A phenylalanine set in a loop, with acidic residues on either side of it, is the most distinctive residue of this site. It belongs to our target, a cupredoxin domain-containing protein from an unclassified Roseateles.

The target sequence, which may be one domain of the protein, is: MTMMMKRRTVLPLVAGLLAAGLTRAQPAPRVIEITAQRFRFTPRVIPLKAGEHVLLKITALDFPHGFFVPDFDKRVDLVPGRAVEFALTAPGPGKLHFLCDNFCGEGHEGMDGYFEVAKA

We start from this 63-residue minibinder: QLEEIILYKLKQFQQEFRIQKRRLRKQQRKNGKNSEETVKQIKKLKRIHYKQFQEMIKYFFLQ

This is the structural model for those sequences.
């Protein structure tokens, strides 16, 4: 360790960790909280920027629901009483739709929303 | 028990919708439909599924 104290010894240990984290540091994902209850998501429209990394924390308030993003063919079950995590990266500009895919009653058809994705 | 049968059929009902919506999504992409049209068709499927749910509930309460 001490024999190679120049750039190679110290830099591999500390620079490896720091350079991997510092030279192209990626921002922590933006956390977005969503609640689901019959028959809506709140918020229903969520602004994003293209390429943005987000972590959704989605809580059902009343009943088991689903959270389905058709463009990604990706879903999670939503359970009452705890946040369920859903990670995504915003696509190009436009609407990225999401909808409930666990039947929850009469208003189920309209239980949906979208991310409004703007240019980066 | 009857309660277990009803819960099992409700679970099957939910699973069938999830299968149908994925098939519909795939078919829409094959036909060159955009995301807006695909979501519109999934919402129509939700309405059909609600009608099927209503018929299933009538069946169980009439039995």
């Amino acid at each position: 360790m001490t024999m190679m104290m120049k750039r190679r010894t110290v830099l591999p240990l500390v620079a490896g960790l720091l350079a991997a984290g510092l030279t192209r540091a990626q921002p922590a994902p933006r956390v977005i909280e969503i609640t689901a209850q019959r028959f809506r998501f709140t918020p229903r429209v969520i602004p994003l920027k293209a390429g943005e990394h987000v972590l959704l924390k989605i809580t059902a308030l009343d009943f088991p629901h689903g959270f389905f993003v058709p463009d990604f063919d990706k879903r999670v079950d939503l359970v009452p009483g705890r946040a369920v995590e859903f990670a995504l990266t915003a696509p190009g500009p436009g609407k990225l739709h999401f909808l409930c895919d666990n039947f929850c009653g009469e208003g189920h058809e309209g239980m949906d929303g979208y991310f409004e994705v703007a240019k980066a | 028990q009857l309660e277990e049968i009803i819960l099992y059929k409700l679970k099957q009902f939910q699973q069938e919708f999830r299968i149908q919506k994925r098939r519909l999504r795939k078919q829409q992409r094959k036909n060159g439909k955009n995301s807006e049209e695909t979501v519109k068709q999934i919402k129509k499927l939700k309405r059909i599924h609600y009608k099927q749910f209503q018929e299933m509930i009538k069946y169980f309460f009439l039995q």

All structures and all changes in binding described here are computed, and none has been confirmed by measurement.

The phenylalanine is the target's F103, flanked by D101, E106 and E109. The binder meets the site with two helices. Helix 1 runs from F103 past D101 toward the target's D73 and P70, and helix 2 returns past H97 and E109 to F103. Each variant carries one mutation in the binder and is compared with the baseline, the best design so far.

K43R, in helix 2, seems not to matter for predicted binding. Lysine and arginine both lie against the target's E109 and form a salt bridge with D112, although arginine also comes near the positive charge of the target's R44. Two hydrogen bonds disappear elsewhere without changing the outcome. The baseline keeps K43.

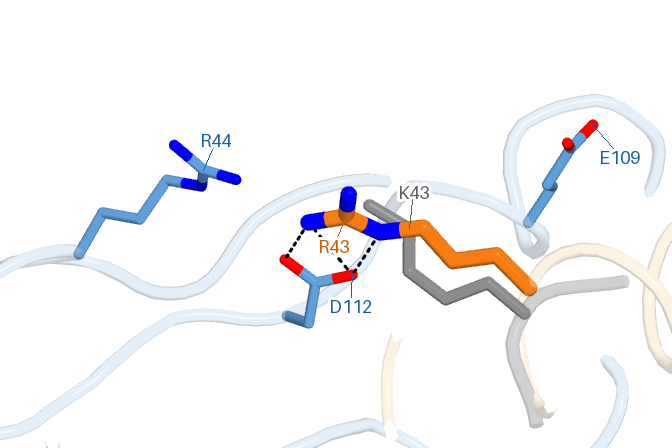
K43R beside target residues R44, E109 and D112, with the old side chain in gray, the new one in orange and the target's residues in blue. In every panel, a dashed line is a polar contact in that particular model; the text goes by what most predictions agree on, which may be fewer bonds.

If we make R18Q in helix 1, the variant is predicted to outperform the baseline. R18 forms a salt bridge with the target's D77 and a hydrogen bond with N102, but sits close to the like charge of R75. Glutamine still touches R75 and hydrogen-bonds to both the backbone and the side chain of D101. Relief from repulsion, together with these new bonds, probably outweighs the lost salt bridge. R18Q is carried forward.

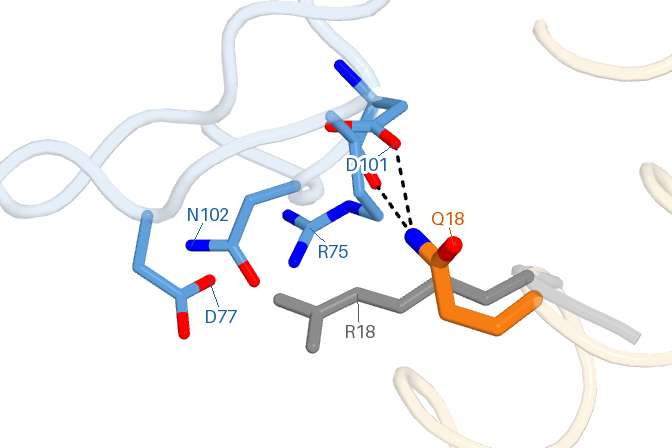
R18Q among target residues R75, D77, D101 and N102.

With K43R on this new baseline, predicted binding holds steady. Arginine again preserves the contacts with the target's E109 and D112 while approaching R44, so it appears to do the job that lysine already does. K43 stays.

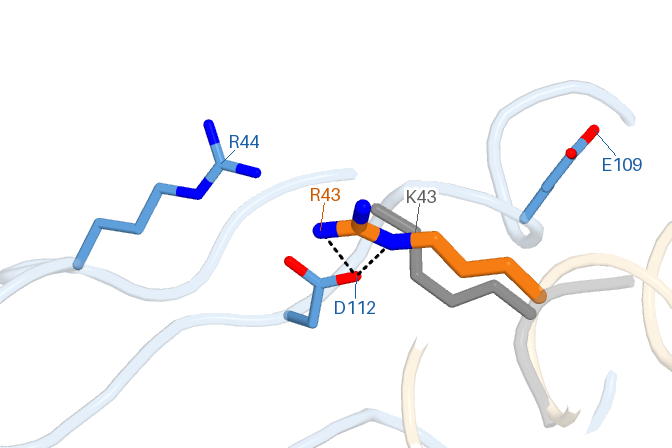
K43R with target residues R44, E109 and D112.

K21I, in helix 1, seems to hurt predicted binding. K21 rests against the target's F68 and forms a salt bridge with D101, despite having R75 nearby. Isoleucine touches both F68 and D101 but cannot pair with a charge, and the binder's Q18 also loses its hydrogen bond to the D101 side chain. The likely cost is a carboxylate deprived of polar partners. We keep K21.

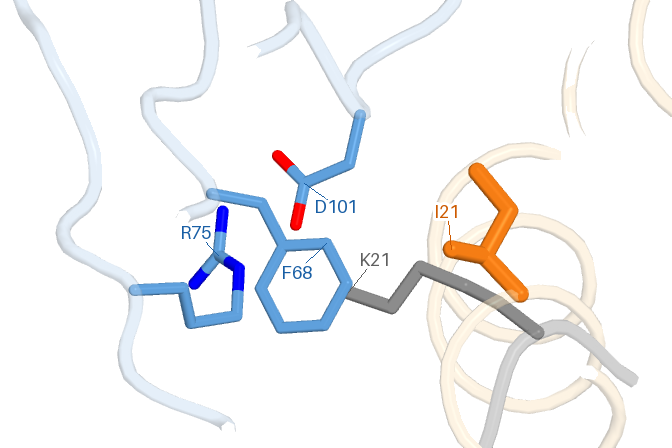
K21I beside target residues F68, R75 and D101.

If R47N goes into helix 2, the baseline is expected to remain the better binder. R47 lies along the target's E109 and forms a salt bridge with it, whereas the short, neutral asparagine hardly reaches that residue. Losing the charge pair is the simplest explanation, and R47 is retained.

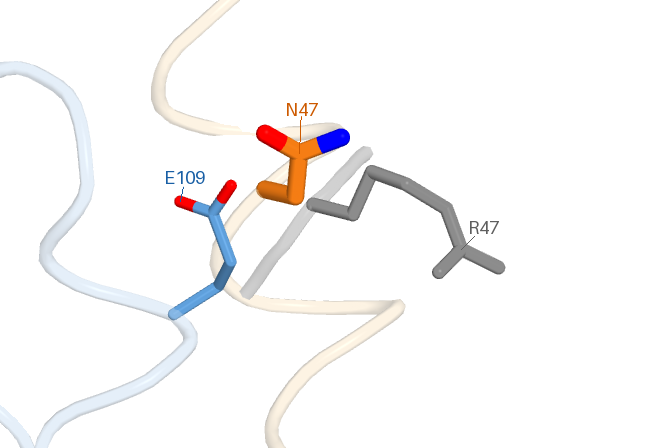
R47N next to target residue E109.

With Y50L, farther along helix 2, modelled binding is about the same. Tyrosine contacts the target's F103, G105 and E106, and leucine keeps F103 and E106. This suggests that neither the aromatic ring nor its hydroxyl is essential here. The baseline keeps Y50.

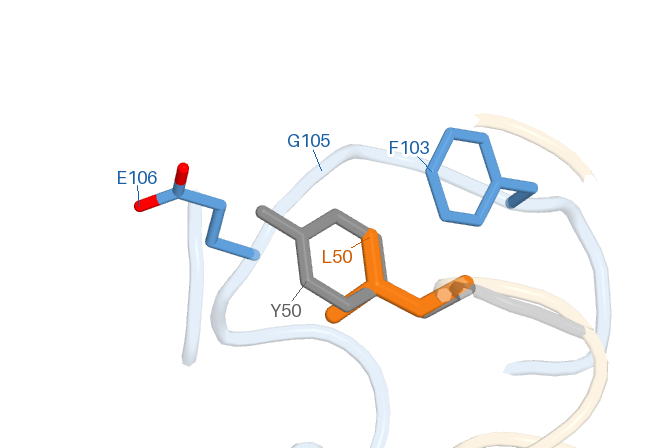
Y50L with target residues F103, G105 and E106.

F53I, one turn on in helix 2, seems to help predicted binding. Both side chains sit against the target's F103. Elsewhere, the binder's Q14 gains a hydrogen bond to the backbone of D101 and loses one to N102, while the binder's F13 and Q14 stop packing against F103. The smaller, branched isoleucine may let the loop settle differently, though the contacts do not establish this. F53I joins R18Q in the baseline.

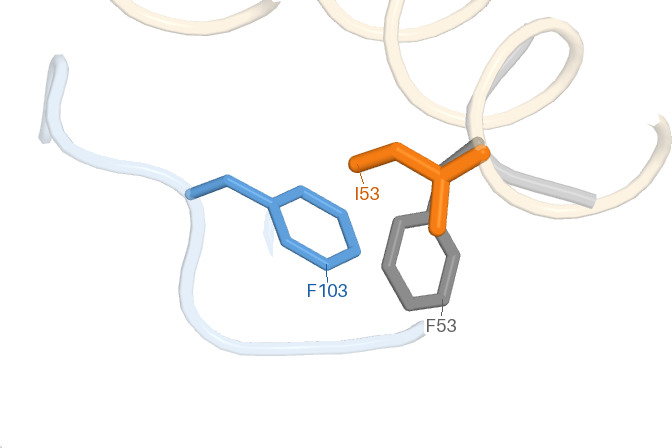
F53I against target residue F103.

If K43R is added to these two mutations, the variant is predicted to match the baseline. The salt bridge to the target's D112 and the contact with E109 persist, and R44 is again close. Either positive side chain appears to serve, so K43 remains.

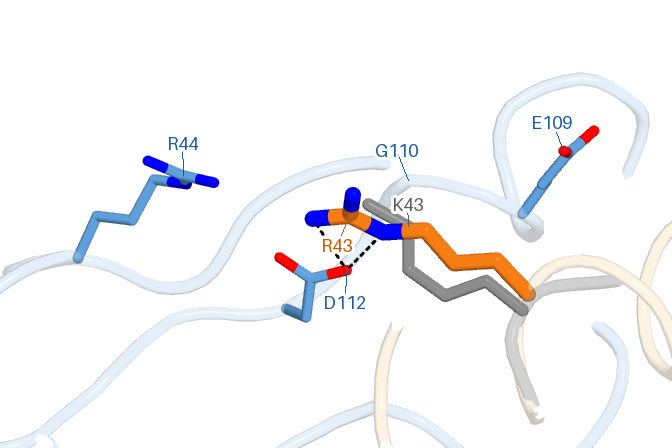
K43R among target residues R44, E109, G110 and D112.

With R47E, predicted binding weakens sharply. The variant cannot be placed reliably on the target, so we have no new contacts to read. We can infer, however, that putting a negative charge where arginine pairs with the target's E109 turns attraction into repulsion. That would explain why glutamate costs more than neutral asparagine. R47 stays.

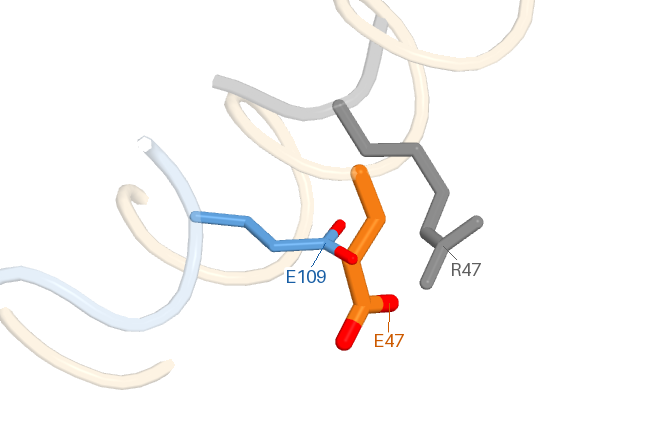
R47E next to target residue E109.

Y50W seems to hurt modelled binding. In the current baseline, tyrosine touches the target's F103 and E106. Tryptophan touches G105 and E106 but leaves F103, perhaps because its larger ring cannot fit the same space. Recall that leucine keeps the F103 contact and is tolerated. We keep Y50.

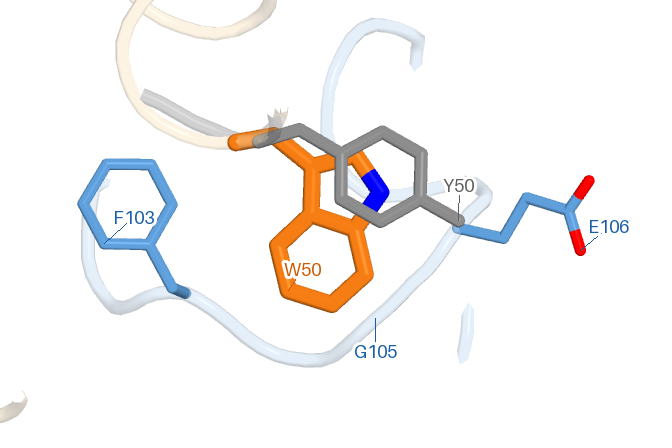
Y50W with target residues F103, G105 and E106.

If we make K21M, the baseline is predicted to be by far the better binder. Methionine resembles lysine in length and flexibility but cannot form its salt bridge with the target's D101. As with isoleucine, the missing charge is the likely problem, although without a trustworthy model of the complex we cannot say why this loss is larger. K21 stays.

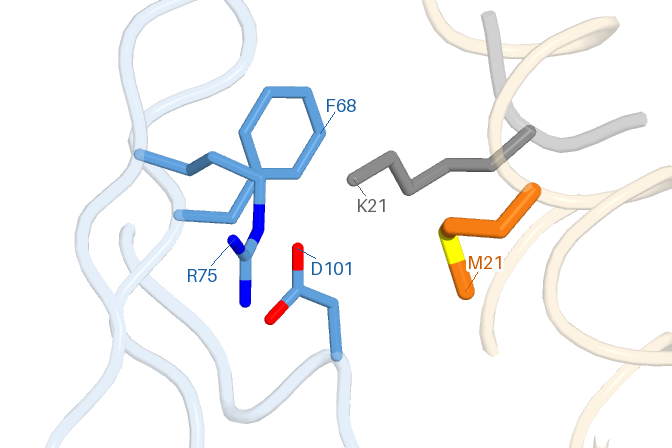
K21M beside target residues F68, R75 and D101.

With H49T in helix 2, computed binding weakens. Histidine only grazes the target's F103, whereas threonine packs against it, and further contacts appear elsewhere. These gains do not explain the result, and they remind us that added contact need not mean a better design. H49 is retained.

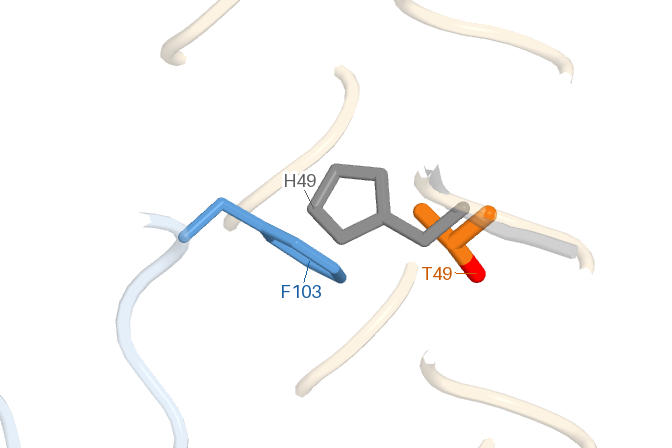
H49T near target residue F103.

K46A, in helix 2, seems to hurt predicted binding badly. The lysine hydrogen-bonds to the backbone of the target's C100, H108 and E109, and lies against the last two. An amino group on a long side chain is well suited to reaching a loop's carbonyl oxygens. Alanine merely touches D101, and on the other helix Q14 loses its hold on the loop. K46 therefore appears to anchor more than its own neighborhood, and we keep it.

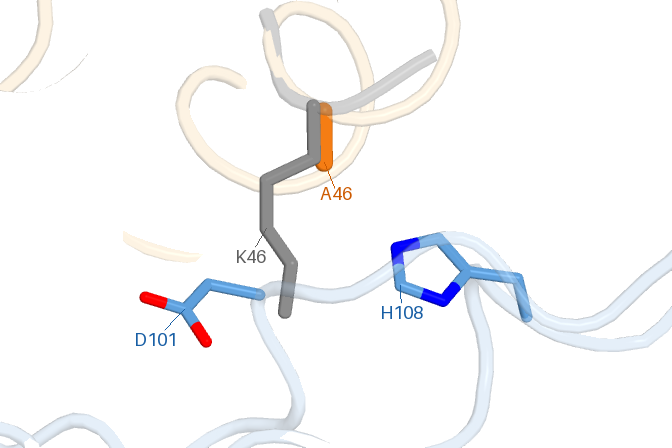
K46A with target residues D101 and H108, the old binder superimposed on the new pose.

If R25M goes into helix 1, the variant is expected to bind about as well as the baseline. Arginine hydrogen-bonds to the backbone of the target's P70 and rests against P70 and D73. Methionine makes nonpolar contacts with F68 and P70, while the binder's R29 picks up a salt bridge with D73. Gains and losses plausibly cancel, and R25 remains.

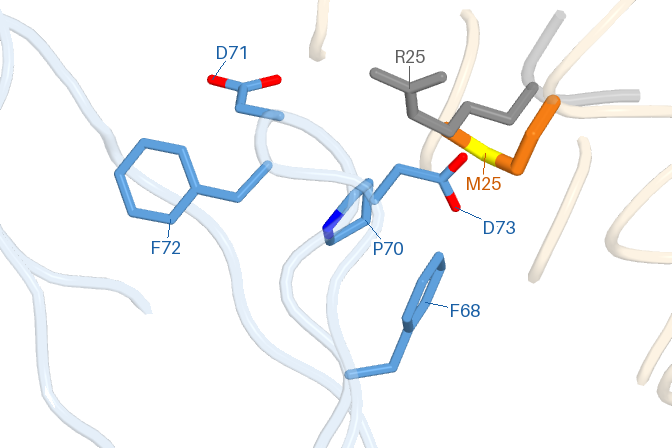
R25M among target residues F68, P70, D71, F72 and D73.

With I53L, predicted binding weakens. Both isomers touch the target's F103, so the contacts offer no explanation. Since isoleucine is favored over both leucine and phenylalanine, its shape, branched close to the backbone, may matter more than hydrophobicity alone. I53 stays.

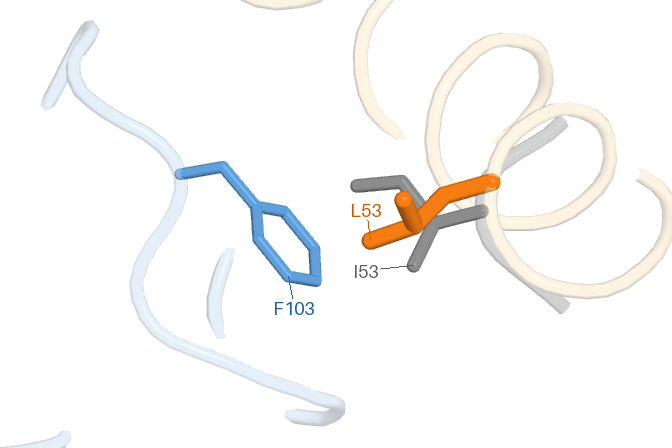
I53L against target residue F103.

Q14Y, in helix 1, seems to do great harm to predicted binding. Glutamine hydrogen-bonds to the backbone of the target's D101 and F103 and sits against N102. The variant yields no dependable arrangement on the target. Presumably the bulky, rigid tyrosine cannot reproduce the bonds of an amide that both donates and accepts. We keep Q14.

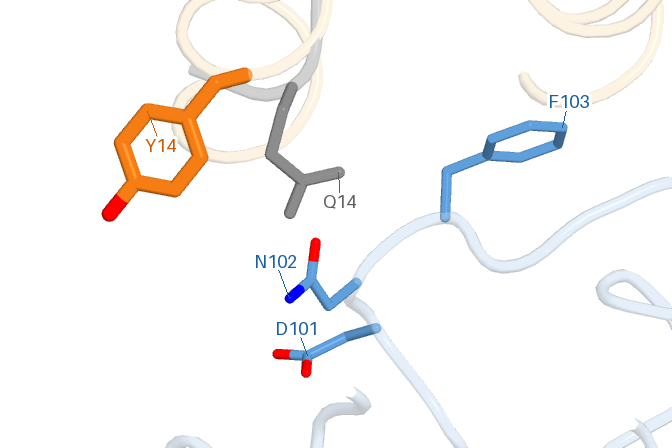
Q14Y with target residues D101, N102 and F103, the variant superimposed on the earlier design's pose.

If we make K21N, the baseline is predicted to be the much better binder. Asparagine keeps the contact with the target's F68 but loses the salt bridge with D101. The binder shifts, its K11 pairing with the target's D77 near R75 while its Q14 lets go of the loop. A polar side chain apparently cannot replace the charge and reach of lysine, and the mutation is not kept.

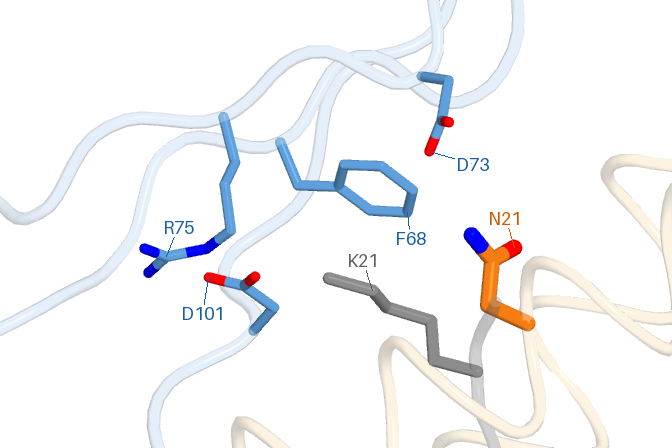
K21N beside target residues F68, D73, R75 and D101.

The best design overall carries R18Q and F53I. It is predicted to bind far better than the starting design, and its interface is modelled with confidence.

Its sequence is: QLEEIILYKLKQFQQEFQIQKRRLRKQQRKNGKNSEETVKQIKKLKRIHYKQIQEMIKYFFLQ

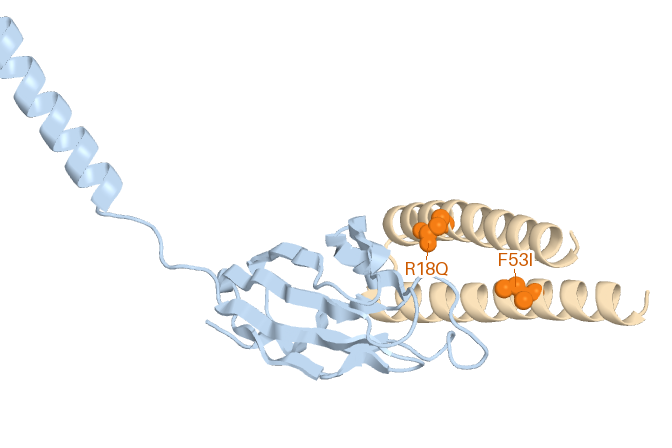
The whole final complex, with the target in pale blue, the binder in pale orange and the side chains changed by R18Q and F53I as orange spheres.

What does this target want from a binder? The predictions favor a polar grip on its loop from C100 to E109. On the binder, that means glutamine at 14 and lysine at 46 to bond with the loop's backbone, lysine at 21 to pair with D101, and arginine at 47 to pair with E109. Charge must be judged position by position: 18 and 21 both lie near the target's R75, yet neutral glutamine is favored at 18, while every neutral replacement tried at 21 is disfavored.

Around the target's F103, the predictions favor isoleucine at binder position 53, tyrosine or leucine at 50, and histidine over threonine at 49. There is more freedom at 43, which accepts lysine or arginine, and at 25, which accepts arginine or methionine. They argue against tryptophan at 50 and leucine or phenylalanine at 53, and most strongly against tyrosine at 14, removing the charge at 21, cutting back the lysine at 46, or placing an acid at 47 opposite the target's E109.